The target is a RING-type domain-containing protein from Leotiomycetes, with the sequence: MEFILRCNALKCRKELKDHAVVTTCSHVFCIECANQSQLSTSLRENRRTTCPACDMHLPNPDDVVVTNLNPSEDYKTSVLSGLNPSVIMECAGRALSFWAYQTTQEMFVPEV

The starting binder is a nanobody (VHH), numbered sequentially along its chain: EVQLVESGGGLVQAGGSLRLSCVASGITLDNGAVAWYRQPPGNERDWVATIHYDRISYADSVKGRFTVSRDNAKNTLYLQMNSLEPEDTATYYCWDSRNKIWGQGTLVTVSS

All structures and effects on binding described here come from computed models of the complex, not from measurement.

The first step, Y53->I in the binder's CDR2, is a predicted loss for binding against the starting design, which serves as the reference. Y53 lies against R94 on a target helix, and with isoleucine there the complex has no reliably modelled arrangement. A flat aromatic ring can stack along an arginine side chain, and a shorter, branched residue probably cannot supply the same surface. Y53 stays.

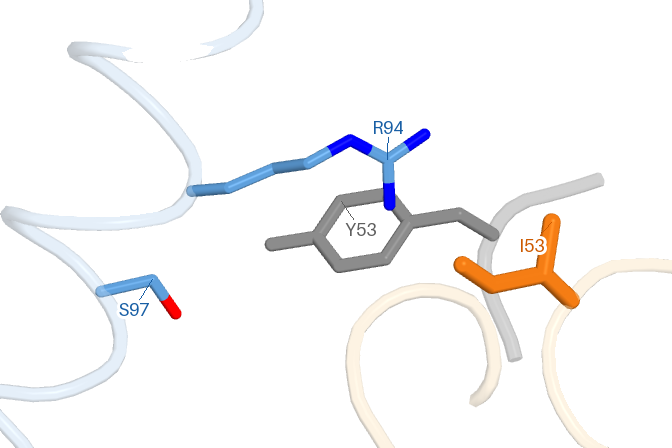
Y53->I is shown near target R94 and S97, with the old side chain in gray, the new one in orange and the target's residues in blue. Dashes in these pictures mark polar contacts in a single prediction; the text goes by what most predictions agree on, which may be fewer bonds.

Introduced into CDR3, R98->M gives a predicted affinity that is compromised. Binder R98 hydrogen-bonds to target S26 and S97, rests against target Y101 and also bonds to Y101 through its own backbone. The methionine variant cannot be placed on the target with confidence. Methionine is long and flexible but has no side-chain hydrogen-bond donor, which may be what this site misses. The change is dropped.

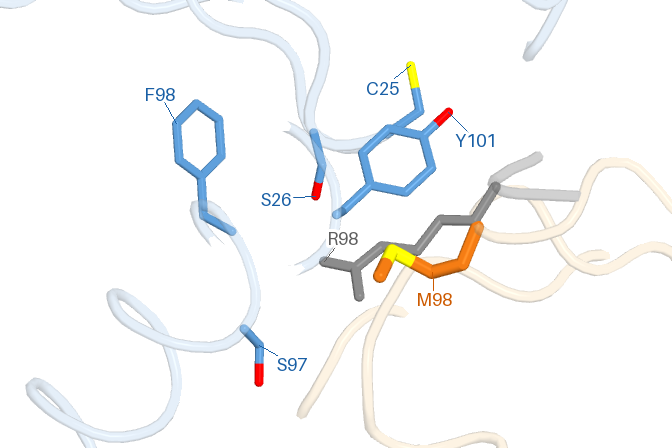
R98->M is shown with target C25, S26, S97, F98 and Y101.

With K100->L, also in CDR3, the binder is expected to be looser than the reference. K100 donates a hydrogen bond to the backbone of target A53 and lies against target C54. Leucine offers a nonpolar surface but no amino group, so losing that bond is a plausible cause, although the variant's model is too uncertain to show it. K100 is retained.

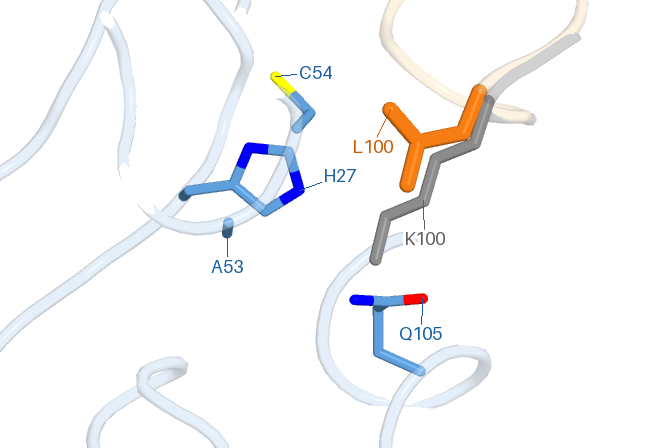
K100->L is shown with the variant laid onto the earlier design's pose, near target H27, A53, C54 and Q105.

H52->E in CDR2 is modelled as binding-neutral. The histidine touches target T24 and hydrogen-bonds to its backbone, whereas glutamate keeps only the packing. The bond from binder K100 to the target A53 backbone also disappears. Neither bond seems essential here, which cautions against blaming the K100->L result on that bond alone. The reference is unchanged.

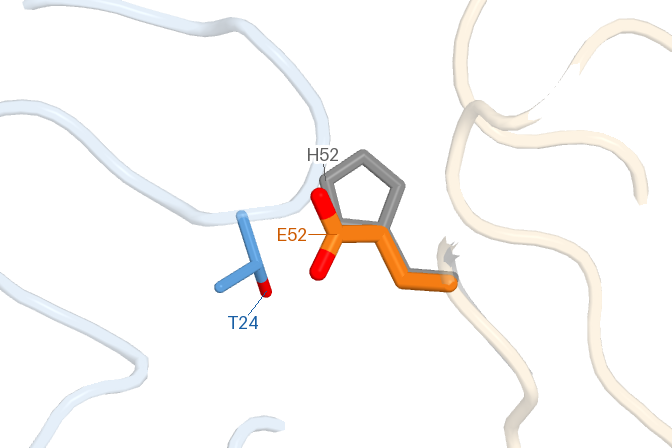
H52->E is shown beside target T24.

Placed in CDR1, D30->K gives an improved computed affinity. Neither side chain makes a lasting contact with the target, but new hydrogen bonds appear elsewhere, from binder N31 to target S97 and from binder R55 to the backbone of target D62. Reversing the charge may shift the loop or alter longer-range electrostatics, so the benefit is presumably indirect. K30 is carried forward in the new reference.

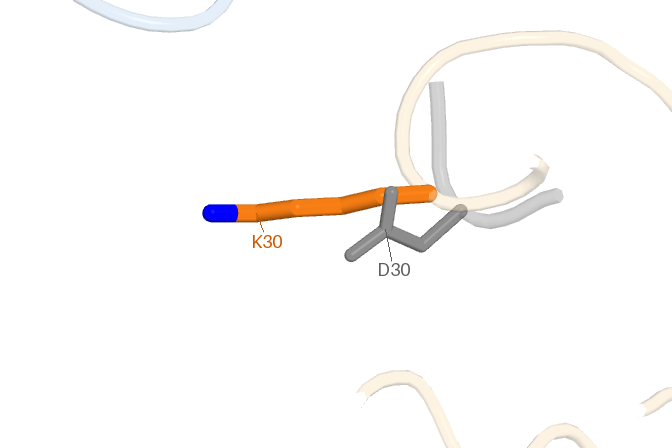
D30->K is shown with no target residue close enough to be drawn.

S97->N in the binder's CDR3 is predicted to leave it far looser than the reference. The small serine fits against target C25 and M56, and the asparagine variant finds no dependable binding position. Its larger, polar amide probably sits poorly in the limited room beside these sulfur-containing side chains. The binder keeps its serine.

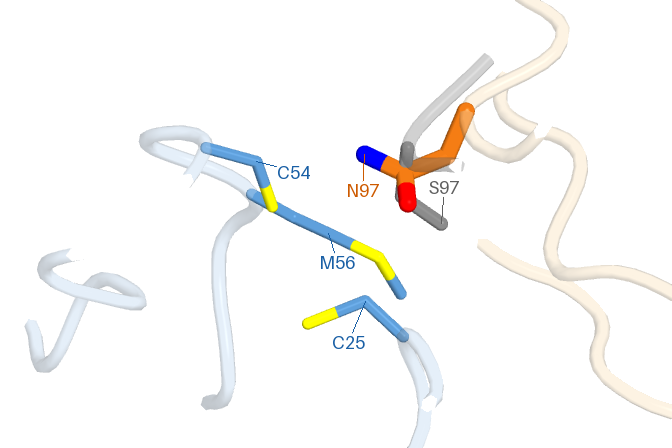
Binder S97->N is shown with target C25, C54 and M56.

R55->W in CDR2 is a large predicted loss for binding. R55 forms a salt bridge with target D63, touches target D62 and bonds to its backbone, and also hydrogen-bonds to target T24. With tryptophan, no convincing complex emerges. This acidic patch appears to suit a flexible, positive side chain with several donors, and a rigid, neutral indole is a poor substitute. R55 remains.

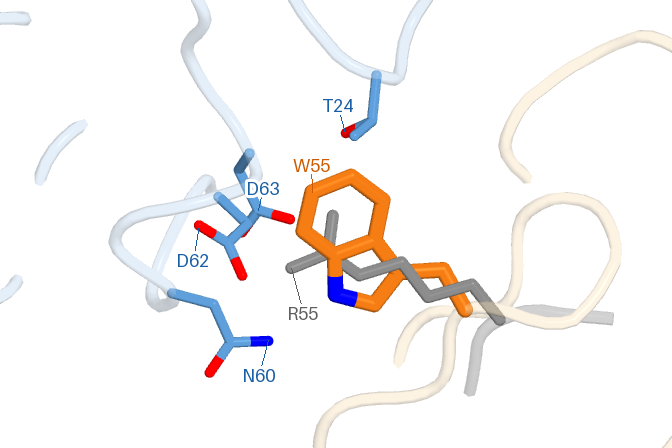
R55->W is shown with target T24, N60, D62 and D63.

Introduced into CDR3, R98->F gives a modelled affinity that is severely compromised. In the reference, the arginine bonds to target S26 and S97 and lies against S26 and Y101, while the variant's placement is unresolved. Phenylalanine could in principle pair with the Y101 ring, but like methionine it has no side-chain donor for the serines. An aromatic surface alone seems insufficient, and the change is set aside.

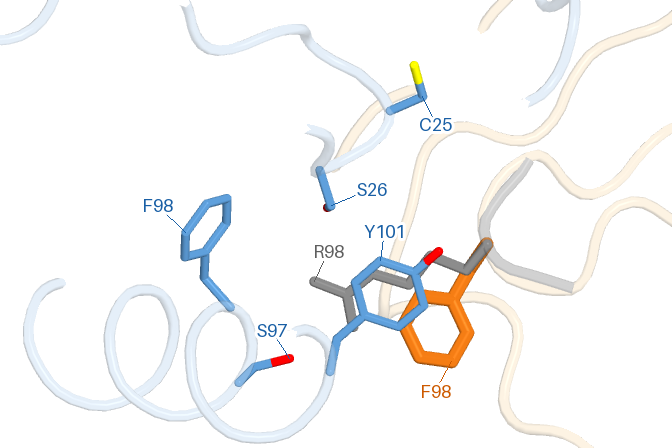
R98->F is shown with the variant laid onto the earlier design's pose, near target C25, S26, S97, F98 and Y101.

With H52->K in CDR2, the binder is computed to be looser than the reference. H52 at this stage only touches target T24. Lysine keeps that contact and adds hydrogen bonds to the T24 backbone and target S26. Elsewhere, however, binder N31 loses its bond to target S97, binder A33 loses contact with T24, and binder S97 loses contact with target C25. The local gains may come at the expense of the surrounding fit. H52 stays.

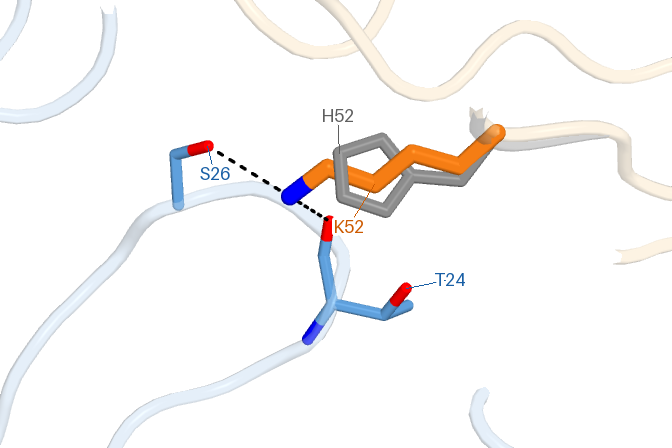
H52->K is shown beside target T24 and S26.

N31->T in CDR1 is binding-neutral in the prediction. Asparagine both touches and hydrogen-bonds to target S97, and threonine preserves only the touch. Binder R55 also loses its bond to the target D62 backbone. These are the bonds that appeared with D30->K, so their loss at no evident cost suggests that they do not fully explain that gain. The reference keeps N31.

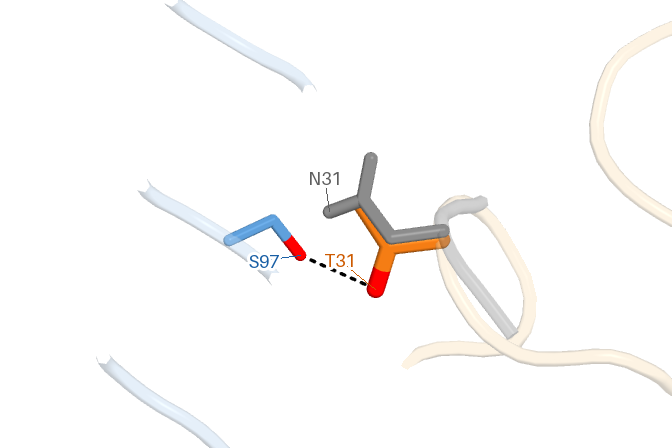
N31->T is shown beside target S97.

Placed in CDR1, A33->H gives a sharply reduced predicted affinity. The alanine's methyl group nestles among target T24, C25 and M56, and the histidine variant yields no trustworthy model of the complex. An imidazole ring probably crowds this spot. The result resembles that of binder S97->N, which also enlarges a residue facing C25 and M56. A33 is retained.

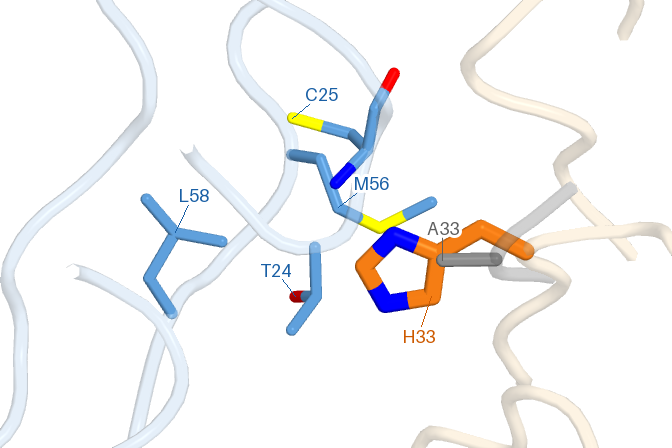
A33->H is shown with target T24, C25, M56 and L58.

Y53->G in CDR2 is expected to make the binder far looser than the reference. Glycine removes the side chain that rests on target R94, and the binder's position becomes uncertain. It may also make the loop more flexible. Since isoleucine fares poorly here too, the simplest inference is that the tyrosine's broad contact with R94 matters. The change is dropped.

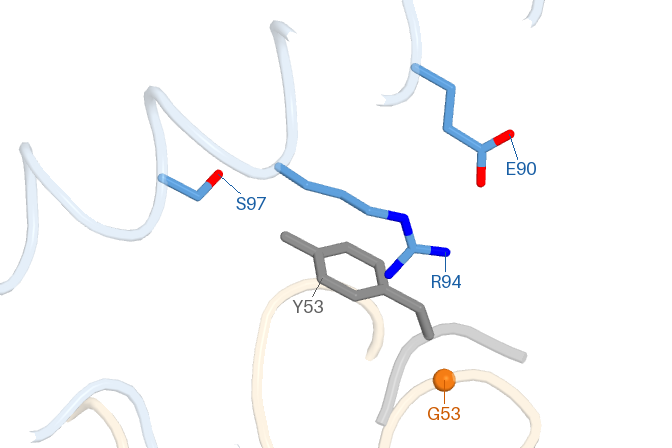
Y53->G is shown with target E90, R94 and S97.

N31->D in CDR1 is a predicted gain for binding. Aspartate has nearly the same shape as asparagine and keeps both the hydrogen bond and the packing with target S97, so the contacts alone do not explain the difference. A charged carboxylate may accept the serine's hydrogen bond more strongly than a neutral amide does. D31 joins K30 in the new reference.

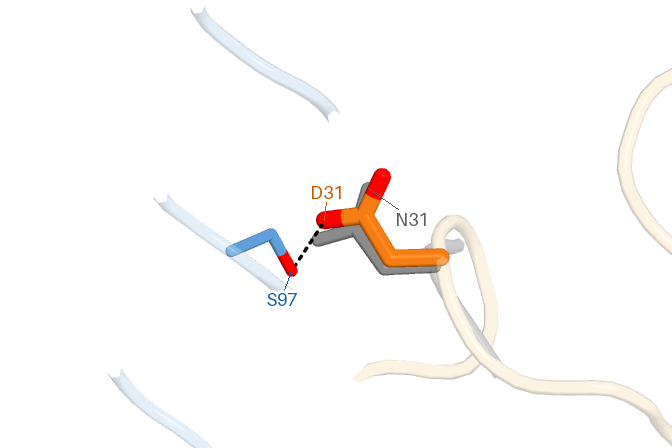
N31->D is shown beside target S97.

Introduced into the binder now carrying D31, H52->K again gives a compromised computed affinity. As before, lysine keeps the histidine's contact with target T24 and adds bonds to the T24 backbone and target S26. This time the contact lost is the packing of binder R98 against S26. On both backgrounds lysine seems to disturb its neighbours, so extra hydrogen bonds at one position need not improve the whole interface. H52 is kept.

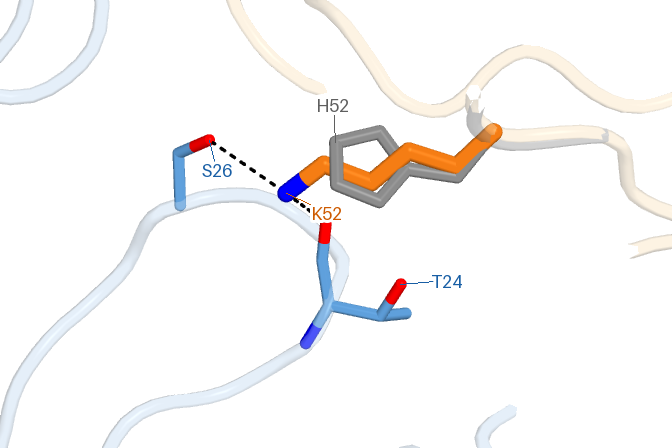
H52->K is shown with target T24 and S26.

With R98->L in CDR3, the binder is modelled as far looser than the reference. The arginine's network with target S26, S97 and Y101 gives way to a complex too uncertain to interpret. Leucine is shorter and wholly nonpolar. Together with methionine and phenylalanine, it suggests that hydrophobic bulk cannot replace side-chain hydrogen bonding at this site. The reference stands.

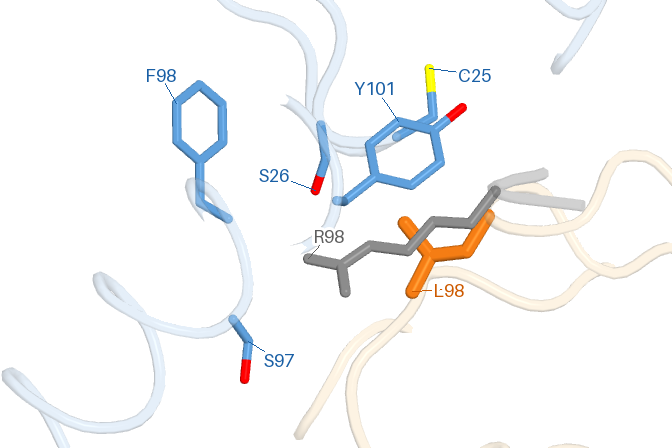
R98->L is shown with target C25, S26, S97, F98 and Y101.

W95->F in CDR3 is a computed gain for binding. In the reference the tryptophan lies against target C54, whereas phenylalanine lies against target M56. Aromatic rings pair well with methionine, and the smaller ring may settle more easily beside a residue that binder A33 and S97 also touch. F95 is carried forward with K30 and D31.

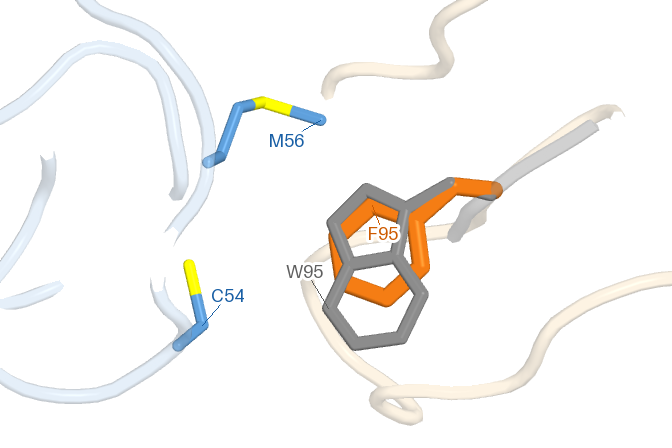
W95->F is shown with target C54 and M56.

Placed in CDR3, N99->H gives a predicted affinity that is conserved. Neither asparagine nor histidine holds a steady contact with the target, although the flanking binder residues R98 and K100 both do. The position probably contributes little directly, despite sitting in a binding loop. The change is not adopted.

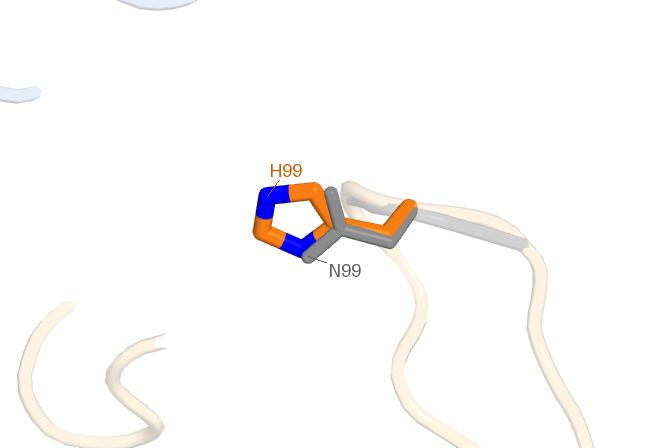
N99->H is shown with no target residue near enough to be drawn.

R98->W in CDR3 is expected to leave the binder on par with the reference. Tryptophan keeps the hydrogen bond to target S26, the backbone bond to target Y101 and the packing against both. It touches target S97 in place of bonding to it and adds a bond to the target C25 backbone, while binder A33 regains contact with C25. Unlike methionine, phenylalanine and leucine, tryptophan shares arginine's combination of a flat surface and an NH donor, which may explain why it is tolerated. The reference keeps R98.

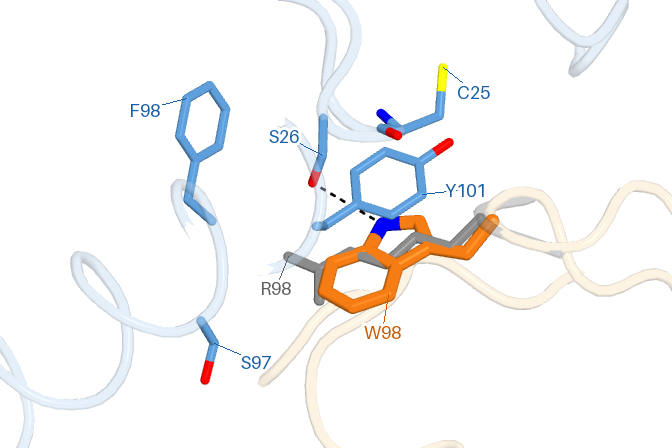
R98->W is shown with target C25, S26, S97, F98 and Y101.

The best design overall combines D30->K, N31->D and W95->F. It is predicted to bind far better than the starting nanobody, with moderate confidence in the modelled interface. Its sequence is: EVQLVESGGGLVQAGGSLRLSCVASGITLKDGAVAWYRQPPGNERDWVATIHYDRISYADSVKGRFTVSRDNAKNTLYLQMNSLEPEDTATYYCFDSRNKIWGQGTLVTVSS

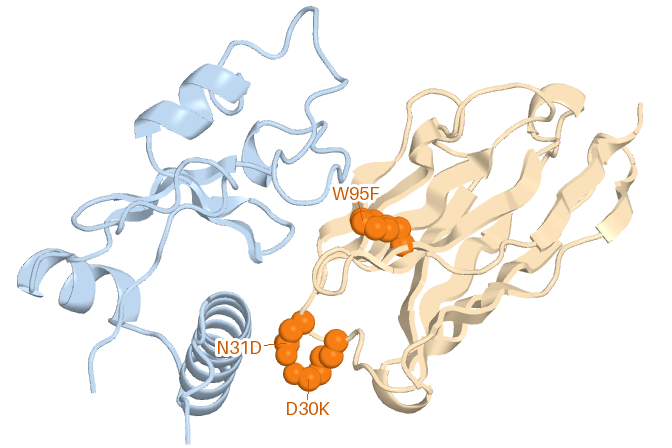
The whole final complex is shown with the target in pale blue, the binder in pale orange and the side chains that differ from the start as orange spheres.

For this target, the predictions favor a close fit around target C25 and M56, with polar contacts on either side. Binder positions 33 and 97 do best with their small alanine and serine, and position 95 does better with phenylalanine than tryptophan. Toward target D62 and D63, the models favor a positive, hydrogen-bonding arginine at binder 55. Along the target helix bearing R94, S97 and Y101, they favor tyrosine at binder 53, aspartate at 31, and a large, flat-ended donor at 98, either arginine or tryptophan, that also reaches target S26. Lysine is preferred to leucine at binder 100, beside target A53 and C54, and to aspartate at 30, where it makes no steady contact. Binder framework residues Y37, W47 and S57 meet the target loop at H57, P59 and N60, but their preferences are untested.

The changes to avoid, by these predictions, are added bulk at binder 33 or 97, removal of the ring at 53, hydrophobic replacement of the charge at 55 or 100, and side chains without a donor at 98. Position 52 tolerates histidine or glutamate, but lysine is disfavored there, apparently because its new hydrogen bonds cost contacts nearby.